The surface that this minibinder covered on its target, a methylated-DNA--[protein]-cysteine S-methyltransferase from Enterococcus, consisted of a helix, the loop following it and the neighbouring strands. Alanines and larger aliphatic side chains formed a nonpolar patch there, with lysines, an arginine and a glutamate around it.

The target sequence was: METILIDRFTIDVYHFVVGRISSGVCYIGLEKLAATELAKFFKGWPLKAADGSSEDVQTQLTAYFTGKLEEFNFPLALVGTDFQKKVWQKLEEIPYGKTISYSRLAQQVENEKGVRAVANAVGRNPVMIVIPCHRIIGKNGRLTGYRGGISMKVALLEQEGISEFAY

The 79-residue binder began as: SKERRRLKRKLAAKMKVVYEKLQKTGDFDQAIDDLEAVLEELTDEEDKLAYKMFLSFKEAGFKESIPEFIKFLIKEFSQ

The two are predicted to dock like this:
Amino acid sequence: METILIDRFTIDVYHFVVGRISSGVCYIGLEKLAATELAKFFKGWPLKAADGSSEDVQTQLTAYFTGKLEEFNFPLALVGTDFQKKVWQKLEEIPYGKTISYSRLAQQVENEKGVRAVANAVGRNPVMIVIPCHRIIGKNGRLTGYRGGISMKVALLEQEGISEFAY
Amino acid sequence: SKERRRLKRKLAAKMKVVYEKLQKTGDFDQAIDDLEAVLEELTDEEDKLAYKMFLSFKEAGFKESIPEFIKFLIKEFSQ
Repeated sequence: METILIDRFTIDVYHFVVGRISSGVCYIGLEKLAATELAKFFKGWPLKAADGSSEDVQTQLTAYFTGKLEEFNFPLALVGTDFQKKVWQKLEEIPYGKTISYSRLAQQVENEKGVRAVANAVGRNPVMIVIPCHRIIGKNGRLTGYRGGISMKVALLEQEGISEFAY
Repeated sequence: SKERRRLKRKLAAKMKVVYEKLQKTGDFDQAIDDLEAVLEELTDEEDKLAYKMFLSFKEAGFKESIPEFIKFLIKEFSQ
């Protein structure tokens, strides 16, 4: 297995960890969860600190949080099952400032496994924000969960001009 | 095996002590040293994965991730 190069940076109150391999960015998460998530998502992959290796990601995330960027343009290296990748690729199609329900996402991936399996794949999204799992909301606009916490999900939705949701 | 499962449960108990001490003192450096000592007791090749991951995170400087990582290991080793 290839070594994942790890970079870290802070934007506002968020402490991000970025993992990348030669084919692209494979992980974006919050620092306090990163060891757990990397252990779950990239079991057996060696990691190496590579400070400054993800300046492209830092620049684009900064532009996103300041309202200057709606689409990210660096390559992704998605590591997961075929089903997980199908779900994550459909998440990428949700435009900035738009949301869909878990049921609607399940229909779009033609999933006979059901909405629970789709929700599981959404929660295992390895690339926070760039694969926009924050744009999935529950029934009647309810915010059900987010790997960065509900207050972060609210902040991301409000950043994108979305204010009609419930918690 | 039953012996491997018993070792993991024993180490999970030790990790709970490390976690409780960390919550009480806030001493991440001591928690890292304590966790390393617990993980060095692993002998099975499949079980050494947790130790390899810990070494990687230690080398990457993931200090703020250690409390959540200890909780994750406690859960994995208790199954």

All structures and changes in binding were computed, and none was measured in the laboratory. In the starting model, the binder met the target with its third and fourth helices and the loop between them. Each mutant was made from, and compared with, the best design up to that point, called the parent sequence.

The glutamate 59 to tyrosine mutant was predicted to bind on a par with the parent sequence. The glutamate, in helix 3, had only grazed the target's Ala49, and the tyrosine found no lasting partner. Although binder Met53 gained a contact with target Leu47, the ring itself appeared to add nothing, and it was not kept.

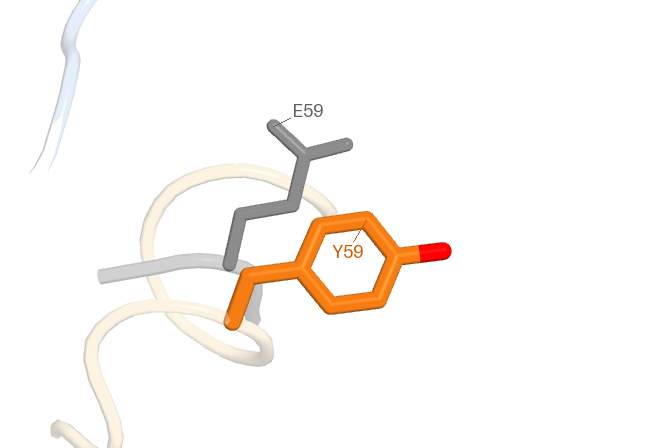
Glutamate 59 to tyrosine, with the old side chain gray and the new one orange; target residues, blue in the close-ups, were here too distant to be drawn. Here and below, any dashes link polar atoms that lie close in one sampled model; the text goes by what most predictions agree on, which may be fewer bonds.

With phenylalanine 62 changed to aspartate, predicted binding was far weaker than for the parent sequence. From the binder's connecting loop, the ring had rested against the target's Ile6, Arg8, Val17, Ala34, Ala35 and Leu38, bridging strands and helix. The mutant could not be placed reliably on the target, probably because a short, charged group was a poor substitute in such nonpolar surroundings. The phenylalanine stayed.

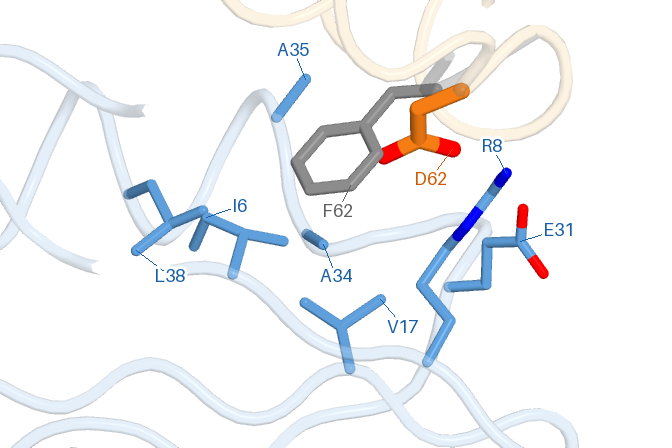
Phenylalanine 62 to aspartate, laid onto the parent's pose, with target Ile6, Arg8, Val17, Ala34, Ala35 and Leu38.

Following mutation of phenylalanine 57 to tyrosine, the target was expected to be bound about as well as before. Either ring, projecting from helix 3, lay against target Ala35, Leu38, Ala39 and Leu47, and the tyrosine added a hydrogen bond to the backbone of Ala39. That bond may only have repaid the cost of taking the hydroxyl out of water. The parent sequence was retained.

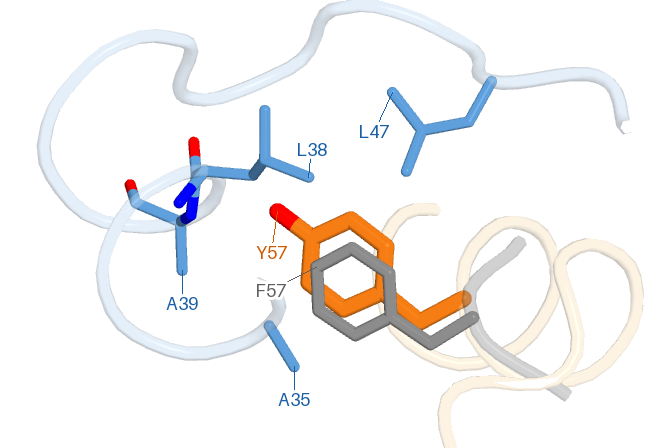
Phenylalanine 57 to tyrosine, with target Ala35, Leu38, Ala39 and Leu47.

When glycine 61 was changed to glutamine, the modelled complex was weaker. The backbone of this loop glycine had formed a hydrogen bond with target Arg8, whereas the mutant had no well-defined binding mode and was dropped. Glycine allows turns and close approaches that other residues disfavor, and the loop may have relied on either property.

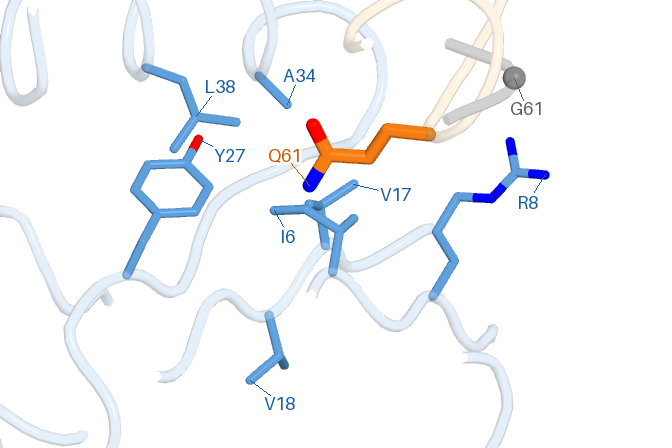
Glycine 61 to glutamine, laid onto the parent's pose, with target residues including Ile6, Arg8 and Val17.

The serine 56 to lysine mutant was predicted to bind more weakly than the parent sequence, and was set aside. The small serine in helix 3 had sat against target Leu47, but with lysine the binder's position became uncertain. A long, charged side chain plausibly fitted badly so near the target.

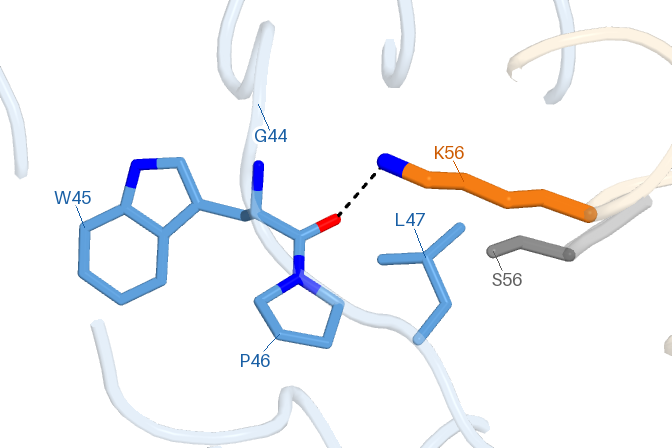
Serine 56 to lysine, with target Gly44, Trp45, Pro46 and Leu47.

With phenylalanine 69 changed to serine, computed binding fell far below that of the parent sequence. The ring, on helix 4, had covered target Ala35, and no dependable arrangement of the complex emerged without it. That modest contact hardly explained so large a loss, so the phenylalanine, which was kept, may also have braced the binder's own helices.

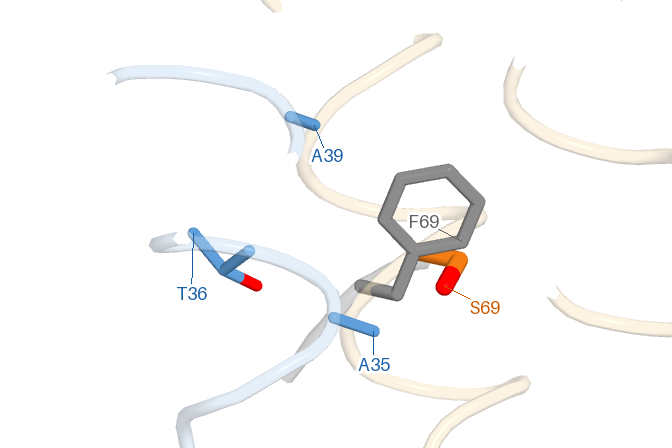
Phenylalanine 69 to serine, with target Ala35, Thr36 and Ala39.

Following mutation of phenylalanine 72 to alanine, the target was expected to be bound far less well. One turn further along helix 4, this ring had lain across target Thr36, Ala39 and Lys40. A methyl group presumably could not cover the same stretch of helix, and the mutant, which lacked a convincing bound structure, was discarded.

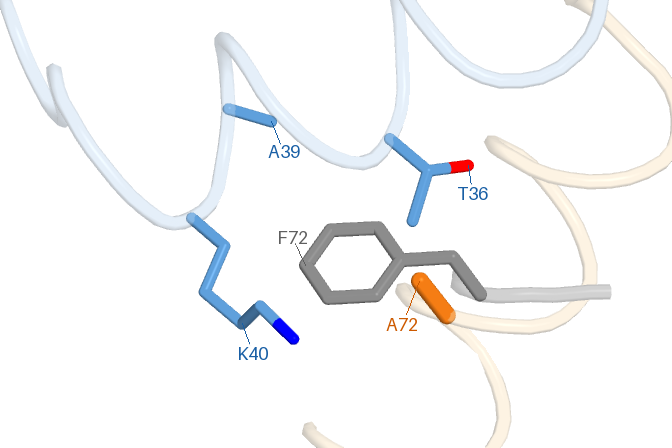
Phenylalanine 72 to alanine, with target Thr36, Ala39 and Lys40.

When serine 56 was changed to leucine, the predicted complex was weaker. Leucine might have seemed a natural partner for target Leu47, the serine's neighbour, yet the mutant could not be positioned with any certainty. Since a charged and a nonpolar replacement had both done worse, limited room was the likelier cause, and serine remained.

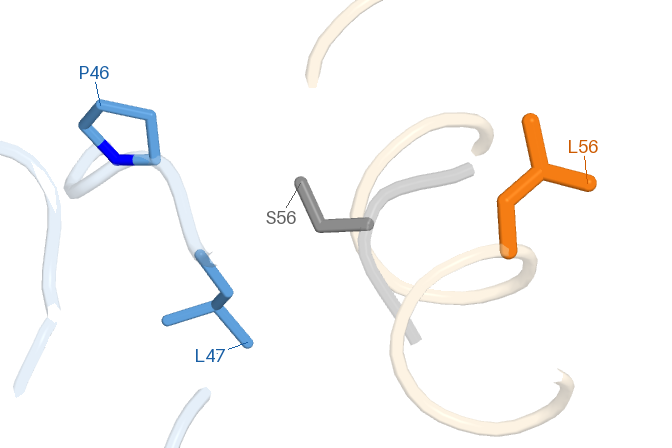
Serine 56 to leucine, laid onto the parent's pose, with target Pro46 and Leu47.

The leucine 49 to aspartate mutant was predicted to bind far more strongly, and became the parent sequence. The leucine, in helix 3, had leaned on target Lys43, while the aspartate merely brushed Lys43 and Gly44. Elsewhere, binder Met53 met target Leu47, binder Ser56 hydrogen-bonded to that leucine's backbone, and binder Glu64 formed a hydrogen bond with target His15. The aspartate's own contacts did not account for the gain, although a negative charge near the lysine may have provided attraction at a distance.

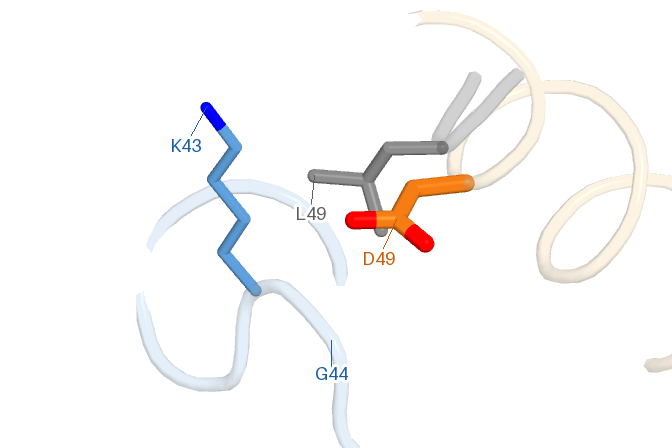
Leucine 49 to aspartate, with target Lys43 and Gly44.

With alanine 50 changed to tyrosine, modelled binding was stronger than for the new parent sequence. The alanine had made no persistent contact from helix 3, whereas the tyrosine reached target Ala39 and Lys43. Binder Asp49 also settled against target Lys43 and Gly44, and binder Ser65 formed a hydrogen bond to the backbone of target Ala34. The ring probably helped by covering surface beyond the reach of alanine, and it was carried forward.

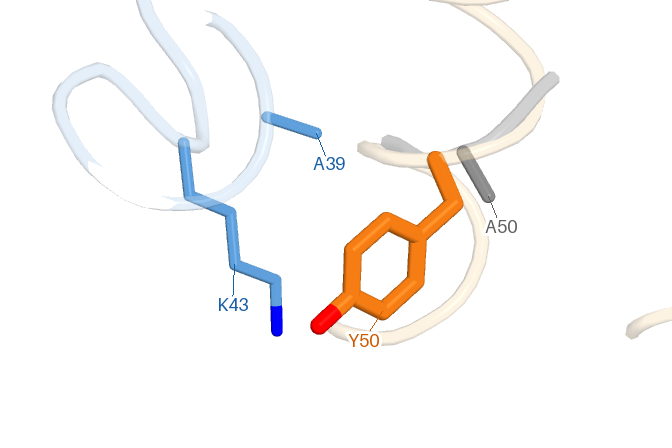
Alanine 50 to tyrosine, with target Ala39 and Lys43.

Following mutation of alanine 60 to leucine, the target was expected to be bound better than by the parent sequence. The alanine, at the end of helix 3, had offered only a backbone hydrogen bond to target Arg8. Leucine preserved it and nestled against Ile6, Leu47 and Ala49 on the target's strands. Binder Phe62 gained contact with target Ala35 and Leu38, and the backbone of binder Glu46 hydrogen-bonded to target Lys43, while binder Glu64 lost both its bond to target His15 and its contact with the like-charged Glu31. Burial of more nonpolar surface was the simplest explanation, and the leucine joined the parent sequence.

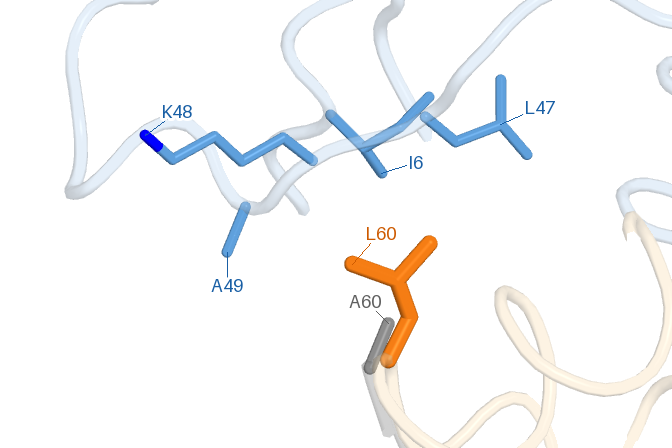
Alanine 60 to leucine, with target Ile6, Leu47, Lys48 and Ala49.

When serine 65 was changed to alanine, the computed complex was about as tight as before. The serine, early in helix 4, had touched target Ala35 and hydrogen-bonded to the backbone of Glu31, Ala34 and Ala35. Alanine gave up those bonds and lay against target Lys32 and Ala35, which suggested that close packing could stand in for them. The mutation was not adopted.

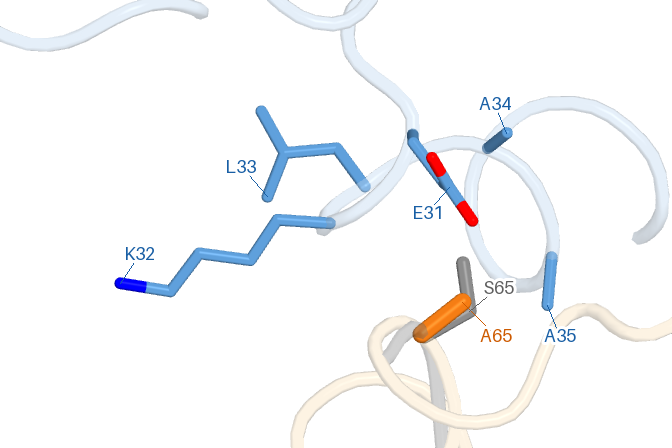
Serine 65 to alanine, with the target's Glu31 through Ala35.

The glutamate 64 to glutamine mutant was predicted to bind much as the parent sequence did, and was not retained. Both side chains, on helix 4, only skimmed target Glu31 and Lys32. The binder's glutamate no longer lay close against Glu31, so there was probably little repulsion left for a neutral amide to relieve.

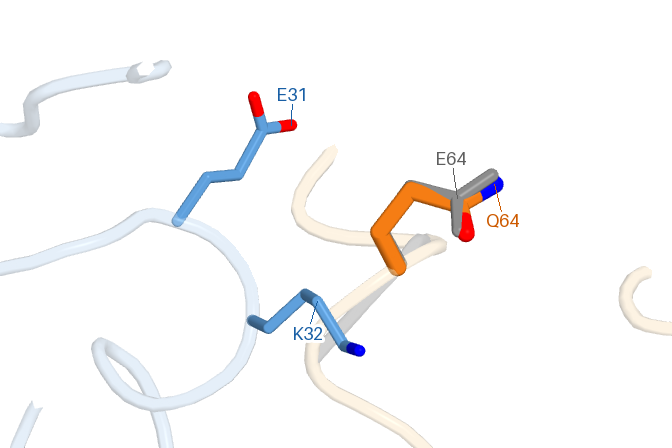
Glutamate 64 to glutamine, with target Glu31 and Lys32.

With serine 65 changed to aspartate, predicted binding was weaker than for the parent sequence. Aspartate contacted target Lys32 and Ala35 and kept only the hydrogen bond to the Ala35 backbone. Because alanine had shed all the serine's bonds without penalty, the likelier fault was a larger, charged group in a confined spot near target Glu31. Serine was kept.

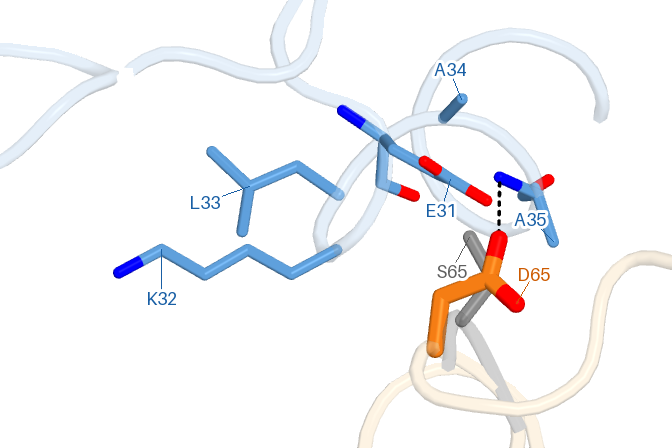
Serine 65 to aspartate, with the target's Glu31 through Ala35.

Following mutation of phenylalanine 57 to methionine, the target was expected to be bound less well, and the parent sequence stood. The ring had touched target Ala35, Leu38 and Leu47, whereas methionine reached only Ala35. Binder Glu46 and Tyr50 lost their hold on target Lys43, and binder Asp49 left target Gly44, while binder Glu64 returned to target His15 and the like-charged Glu31. Together with the earlier tolerance of tyrosine, this suggested that the site suited a broad, rigid ring better than a flexible chain.

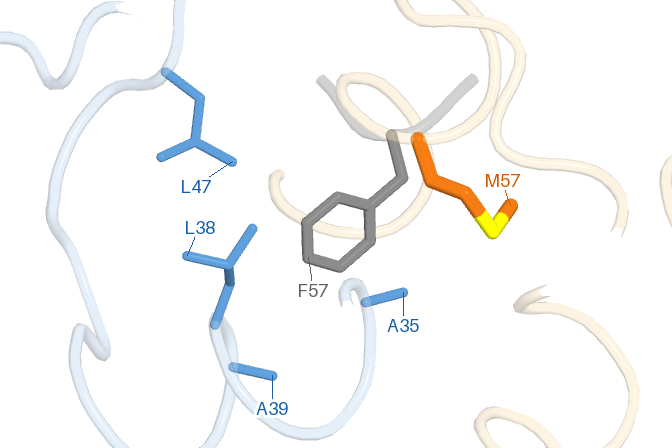
Phenylalanine 57 to methionine, with target Ala35, Leu38, Ala39 and Leu47.

The best design thus combined leucine 49 to aspartate, alanine 50 to tyrosine and alanine 60 to leucine, all in helix 3. Its interface was modelled with confidence, and its predicted binding was far stronger than that of the starting design.

Its sequence was: SKERRRLKRKLAAKMKVVYEKLQKTGDFDQAIDDLEAVLEELTDEEDKDYYKMFLSFKELGFKESIPEFIKFLIKEFSQ

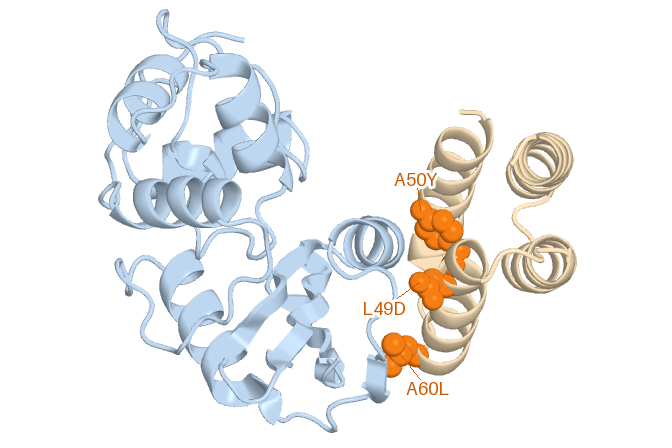
The final complex, with the target pale blue, the binder pale orange and the side chains that differed from the start as orange spheres.

Overall, the predictions favored a binder that laid aromatic rings over the target's helix and adjoining strands, through Phe62, Phe69, Phe72 and either phenylalanine or tyrosine at position 57, with Met53 packed alongside. They favored extending this core at both ends, with leucine at binder position 60 against the nonpolar strands, and with tyrosine at 50 and aspartate at 49 near target Lys43. Small residues were preferred where the chains came close: serine at binder position 56, glycine at 61, and serine or alanine at 65. The mutations tried at the peripheral positions 59 and 64 made little difference. The changes to avoid, by these predictions, were replacing the core rings with small, charged or flexible side chains, adding bulk at 56 or 61, and placing a negative charge at 65.